The target is a WGR domain-containing protein from Methylothermaceae.

Target sequence: MDTDAWVKLRWEKESRYYEAHLHQDLWGEWIVTRVWGRRGGRLGRVLHVPCPSRADGMKLLRQIDRTRQRHGYRCVRIDGPYSVNSG

Starting binder: MLTKEEKEMLEEALKIAKEVGLSPEETEKLKDAMLYAAKVIKDPEERKKKAENAYNYLKRAKEFGIPIDFDKEGLERR

Folding the sequences together gives this model.
Amino acid sequence: MDTDAWVKLRWEKESRYYEAHLHQDLWGEWIVTRVWGRRGGRLGRVLHVPCPSRADGMKLLRQIDRTRQRHGYRCVRIDGPYSVNSG
Amino acid sequence: MLTKEEKEMLEEALKIAKEVGLSPEETEKLKDAMLYAAKVIKDPEERKKKAENAYNYLKRAKEFGIPIDFDKEGLERR
């Protein structure tokens, strides 16, 4: 398990937030975990998306990033090795 | 009727829960996941590796602030 390769992104818009995590699960398989809800509230909705590889997970993470920006979200936090140079 | 392998993996789950500081609800979910691992992984060395992976995952996920996933939904769709 390579926890140094895990990535966390957080976006915010008004009273709402969105997070996406590229990480491994209990078994070591790559997943993207999406979390969204209202800032300062209880834990929002969580959706786990299995990925065949870290590279596929990163591709999904970049797609989510583009979608959040199109909907007016601003990225407020990046943890871990996230590449934004190509997109 | 639990196999010896299943009993061993449950004991690992309890050790991990204590070391990481899991809640009772989280502990029950980990036990269910470790039973699943004992059923599907036949190699004893691989089961030991998965127990070590589980510890590292749980410790890091709590420190990193990632929602812990005990749900098999994503894993079972591979």

All structures and changes in binding described here were predicted, not measured.

The first variant, with binder arginine 60 to leucine and isoleucine 66 to arginine, was predicted to be less able to bind. Arg60, in helix 3, had rested on target Thr3 and Trp6, and Ile66, in the following loop, on target Trp6, His21 and His23. No reliable placement emerged, so neither edit could be singled out.

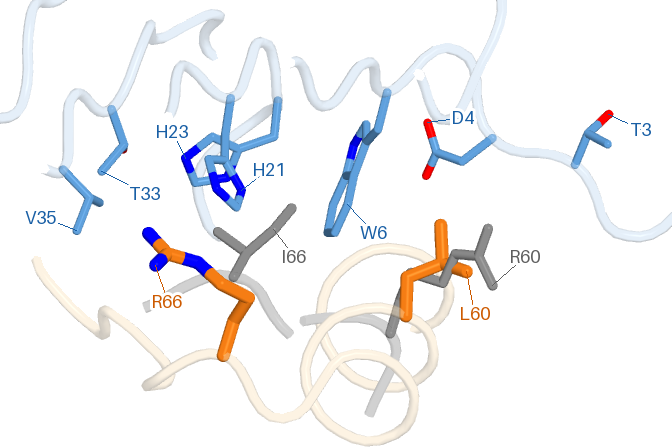
Arginine 60 to leucine and isoleucine 66 to arginine near target Trp6, His21 and His23, with old side chains gray, new ones orange and target residues blue. In every panel, a dashed line is a polar contact in that particular model; only those that persist from model to model count as bonds in the text.

Carrying arginine 60 to tryptophan and lysine 72 to proline, the binder formed a much stronger predicted interaction and became the parent sequence. The binder shifted, and Trp60 lay against target Trp6, His21, His23 and Thr33, hydrogen bonding to His21. In the loop, where Lys72 had no consistent partner, Pro72 met target Asp25, Leu26 and Trp27. Both rings plausibly helped by covering aromatic or nonpolar surface.

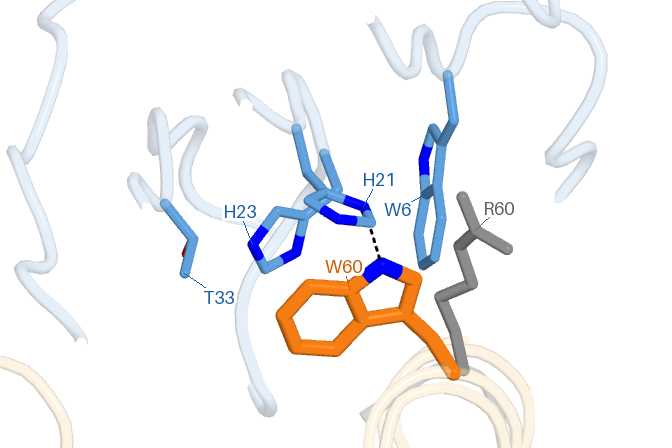
Arginine 60 to tryptophan, overlaid on the new pose, with target Trp6, His21, His23 and Thr33.

Following tryptophan 60 to methionine, the complex showed greatly impaired predicted binding. Met60 still touched target Trp6 and His23 but lost Thr33 and His21, including the hydrogen bond. With these neighbors, a flexible chain apparently could not replace the broad indole ring.

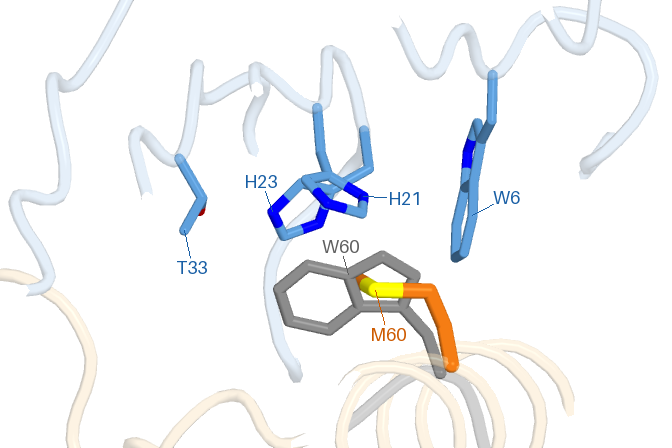
Tryptophan 60 to methionine beside target Trp6, His21, His23 and Thr33.

A variant combining alanine 51 to valine, tryptophan 60 to methionine, alanine 61 to serine and phenylalanine 64 to histidine was expected to bind better, and all four helix 3 edits entered the parent sequence. Met60 now lay on target Thr3 and Trp6, while His64 added Trp6 to the Lys8 and His21 contacts of Phe64. Ser61 only grazed that tryptophan, and Val51 had no lasting contact. Since methionine alone had hurt, its companions evidently compensated, though their shares were unresolved.

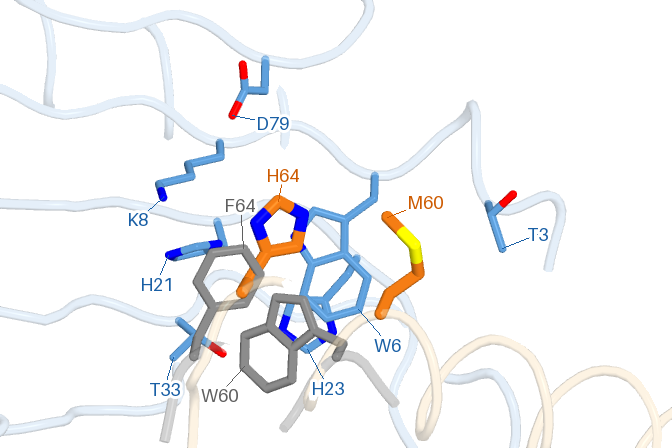
Tryptophan 60 to methionine and phenylalanine 64 to histidine, with target Thr3, Trp6, Lys8 and His21.

With alanine 37 to glutamine and serine 61 to leucine, the modelled interaction was far weaker than that of the parent sequence. Ala37, in helix 2, had touched target Trp27; Gln37 instead hydrogen bonded to the target's Leu26 backbone, and Leu61 just brushed target His48. The binder moved, losing hydrogen bonds from its Lys50 and Asn53 to the target's Trp27 and Asp25 backbone. Either larger side chain may have displaced it.

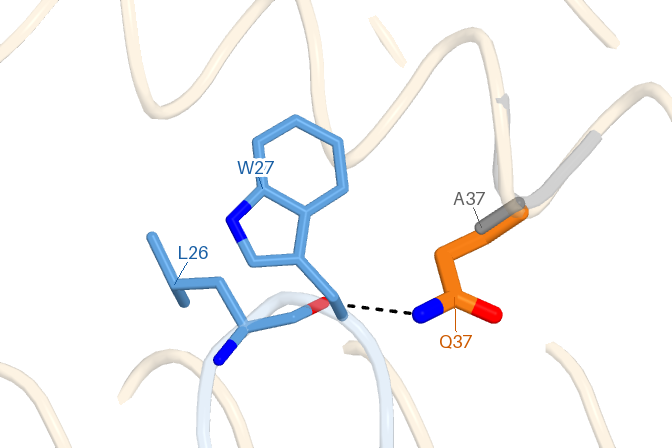
Alanine 37 to glutamine, overlaid on the new pose, with target Leu26 and Trp27.

After leucine 58 to asparagine, predicted binding fell sharply, with no dependable pose. Leu58, in helix 3, had packed against target Leu26. A polar amide probably suited this hydrophobic contact poorly, and may also have weakened the binder's fold.

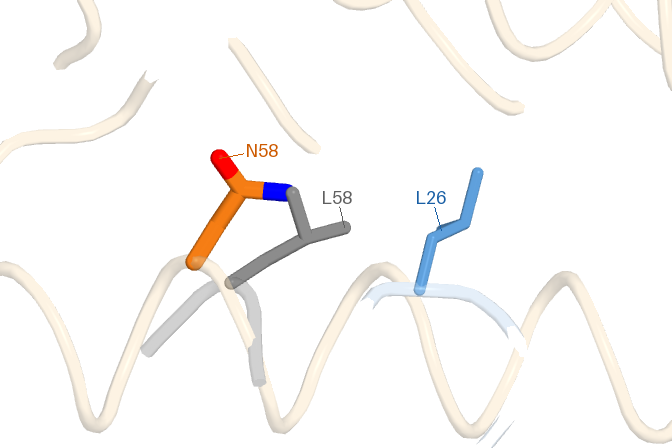
Leucine 58 to asparagine beside target Leu26.

The proline 72 to tryptophan variant was predicted to bind less well. Trp72 kept target Trp27 but gave up Asp25 and Leu26. Compact proline, which also restrains the backbone, seemed to fit this target loop better than a large ring.

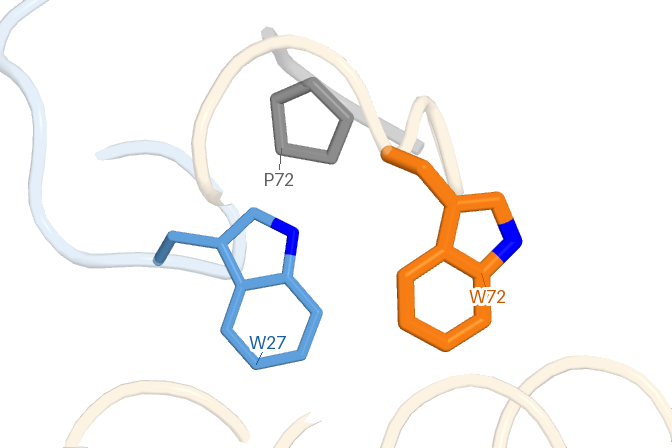
Proline 72 to tryptophan, overlaid on the new pose, with target Trp27.

Carrying leucine 75 to methionine, the binder roughly matched the parent sequence in computed binding, and the edit was not kept. Both loop side chains leaned on target Trp27, suggesting some freedom among similarly sized nonpolar residues.

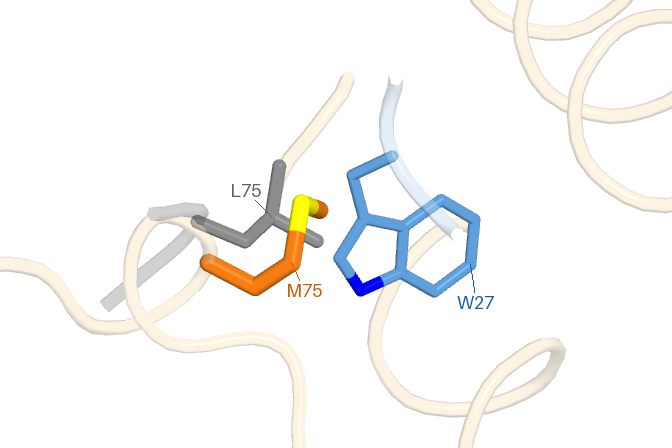
Leucine 75 to methionine beside target Trp27.

Following isoleucine 66 to leucine, predicted binding improved, and the edit joined the parent sequence. Ile66 had touched target His21 and Thr33, whereas Leu66 touched His21 and Trp6. Moving the branch one carbon outward apparently brought the same nonpolar bulk onto the tryptophan.

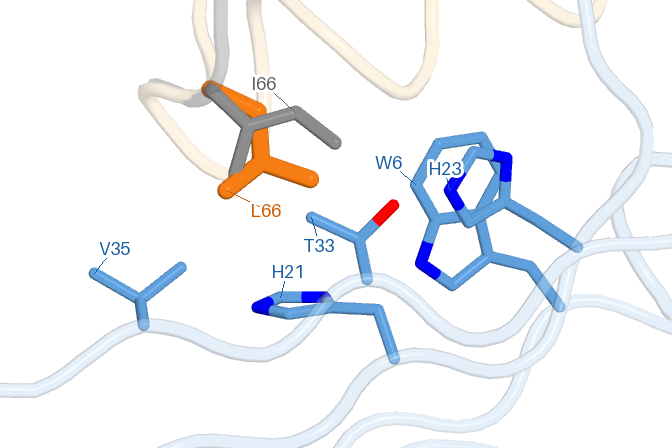
Isoleucine 66 to leucine among target Trp6, His21 and Thr33.

Alanine 54 to leucine with leucine 66 to isoleucine was expected to leave the binder much less able to bind. Ile66 again traded target Trp6 for Thr33, undoing the previous gain. In helix 3, Leu54 kept alanine's contact with target Leu26, but binder Leu58 lost its own, hinting at crowding.

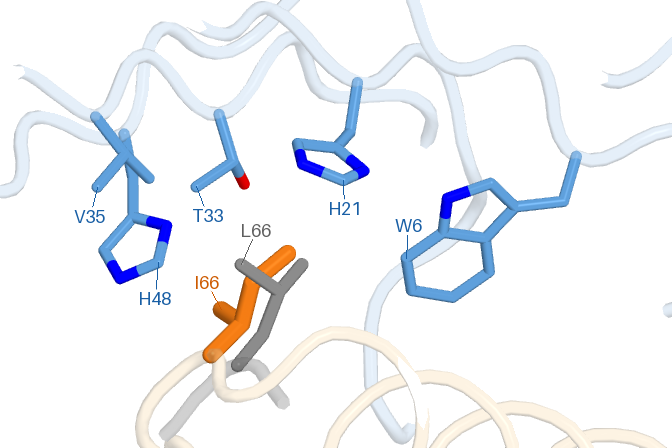
Leucine 66 to isoleucine near target Trp6, His21 and Thr33.

With alanine 54 to valine, tyrosine 57 to phenylalanine, methionine 60 to phenylalanine and glycine 65 to aspartate, the predicted interaction was much weaker. Tyr57, in helix 3, had spanned target Trp6, His23, Asp25 and Leu26, between binder Ala54 on Leu26 and Met60 on Thr3 and Trp6. Gly65 had only skimmed target Leu43. No trustworthy pose remained to explain the loss.

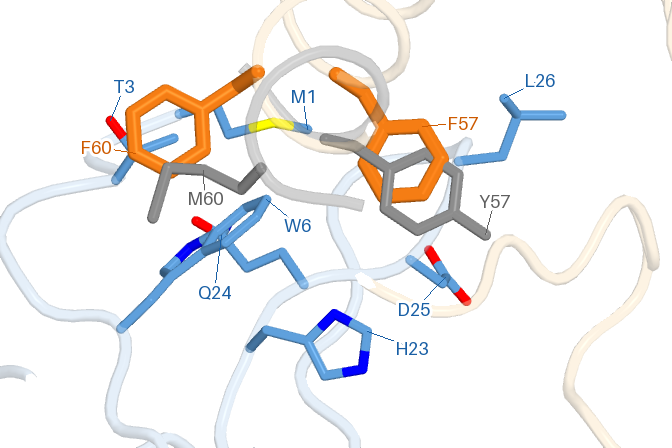
Tyrosine 57 to phenylalanine and methionine 60 to phenylalanine, with target Thr3, Trp6, His23 and Leu26.

After histidine 64 to leucine and proline 72 to tyrosine, modelled binding was severely impaired. Leu64 retained only target His21, dropping Trp6 and Lys8, and Tyr72 held none of proline's contacts. Binder Leu66 also left target Trp6. Both ends of the interface appeared to loosen, with tyrosine echoing tryptophan's poor fit at position 72.

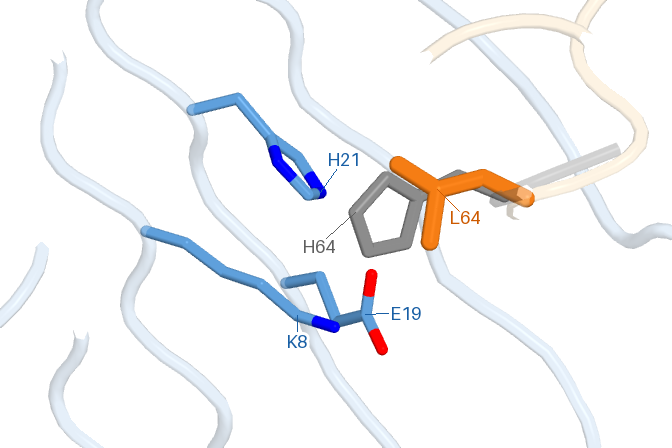
Histidine 64 to leucine, overlaid on the new pose, with target Lys8, Glu19 and His21.

The alanine 54 to glycine and tyrosine 57 to phenylalanine variant was predicted to bind far less well. Gly54 scarcely reached target Leu26, Phe57 lost target Trp6, and binder Pro72 left target Trp27. A new backbone hydrogen bond from binder Asp71 to Trp27 did not compensate. The missing methyl and hydroxyl may both have mattered, and glycine also tends to destabilize helices.

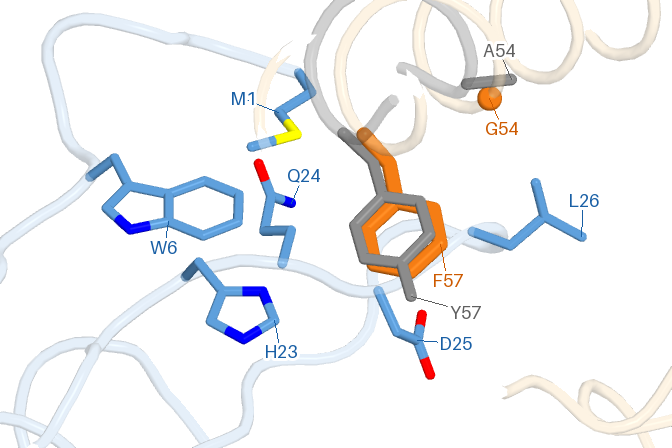
Tyrosine 57 to phenylalanine and alanine 54 to glycine, with target Trp6, His23, Asp25 and Leu26.

Carrying alanine 37 to valine, tyrosine 57 to histidine, glycine 74 to alanine and leucine 75 to phenylalanine, the binder had a far weaker computed interaction and could not be placed reliably. Ala37 and Leu75 had both touched target Trp27, while Gly74 had no steady partner. Added bulk there, or the smaller ring at 57, might have been responsible.

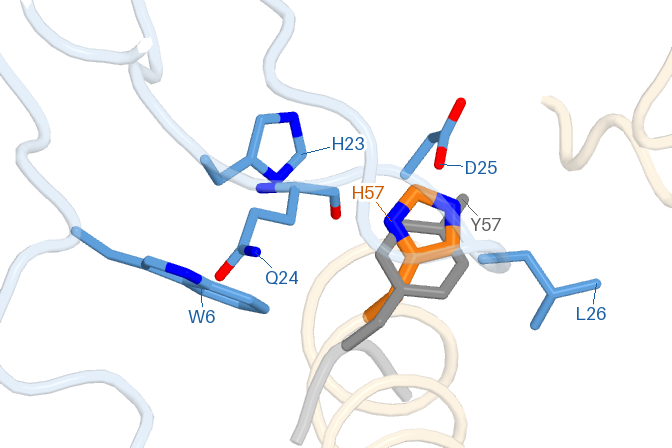
Tyrosine 57 to histidine near target Trp6, His23, Asp25 and Leu26.

Following lysine 50 to glutamate, tyrosine 57 to proline, leucine 66 to phenylalanine and leucine 75 to tryptophan, predicted binding dropped steeply and the pose was uncertain. Glutamate could not donate the hydrogen bond that Lys50 had made to the target's Trp27 backbone, and proline risked breaking helix 3. The effects of enlarging the two leucines could not be separated from these.

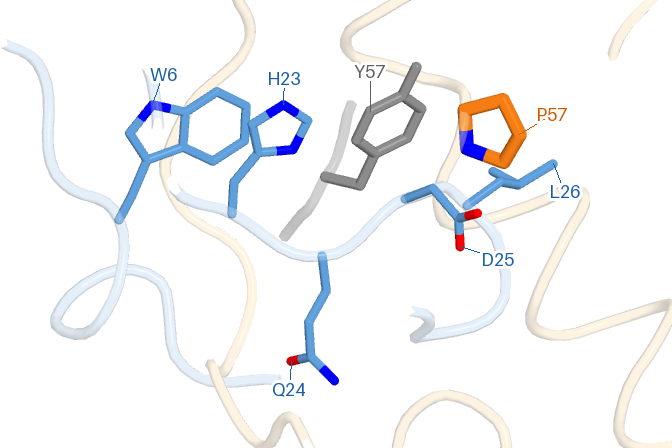
Tyrosine 57 to proline, laid onto the earlier pose, with target Trp6, His23, Asp25 and Leu26.

Lysine 50 to leucine with phenylalanine 70 to leucine was expected to reduce binding. Leu50 still lay against target Trp27 but lacked the backbone hydrogen bond, and binder Ala37 lost that tryptophan. Loop residue Leu70 met target Leu26 more fully than phenylalanine had, and binder Asp71 bonded to the Trp27 backbone, but these gains seemingly fell short.

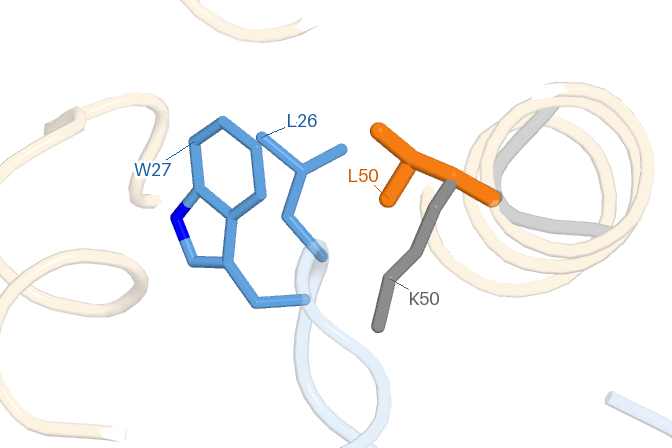
Lysine 50 to leucine beside target Leu26 and Trp27.

With asparagine 53 to isoleucine, tyrosine 57 to leucine, methionine 60 to isoleucine and leucine 75 to glutamate, the predicted interaction was much weaker, with no credible pose. Asn53, in helix 3, had hydrogen bonded to the backbone of target Met1, Asp25 and Leu26, which isoleucine's side chain could not do. Losing the tyrosine ring or placing a charge by target Trp27 may also have contributed.

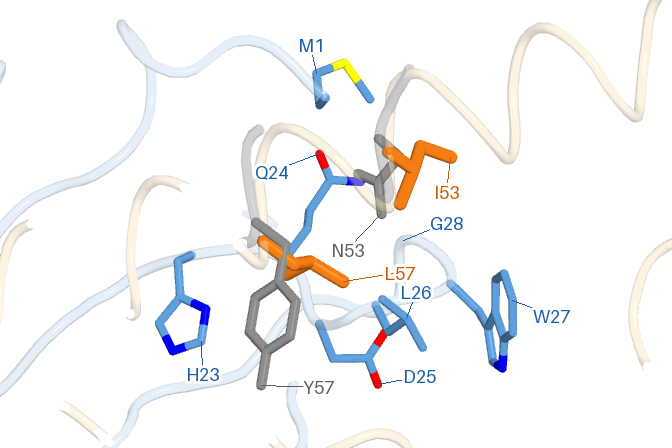
Asparagine 53 to isoleucine and tyrosine 57 to leucine, laid onto the earlier pose, with target Met1, Asp25 and Leu26.

The best design carried Val51, Met60, Ser61, His64, Leu66 and Pro72. It had a confidently modelled interface and was predicted to bind far better than the starting binder.

Final sequence: MLTKEEKEMLEEALKIAKEVGLSPEETEKLKDAMLYAAKVIKDPEERKKKVENAYNYLKMSKEHGLPIDFDPEGLERR

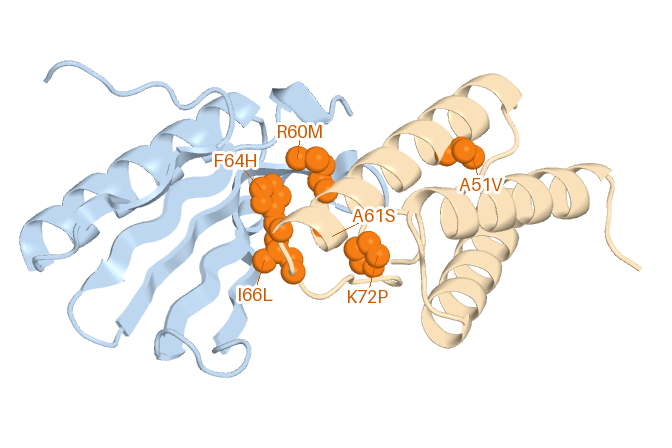
The final complex, with the target pale blue, the binder pale orange and side chains that differ from the start as orange spheres.

The predictions favored a binder that covered two target patches. Around target Leu26 and Trp27, they favored nonpolar contacts: small alanines at binder positions 37 and 54, leucine at 58, proline at 72, and leucine or methionine at 75. Binder Lys50 and Asn53 supplied hydrogen bonds to the nearby target backbone. Around target Trp6 and His21, they favored leucine over isoleucine at 66, with either tryptophan at 60 or methionine accompanied by Val51, Ser61 and His64. Binder Tyr57 bridged the patches, and every variant replacing it fared much worse, although each carried other edits. The predictions argued against a polar residue at 58 and large rings at 72 and, less directly, against added bulk at 37 and 54 or the loss of hydrogen bond donors at 50 and 53.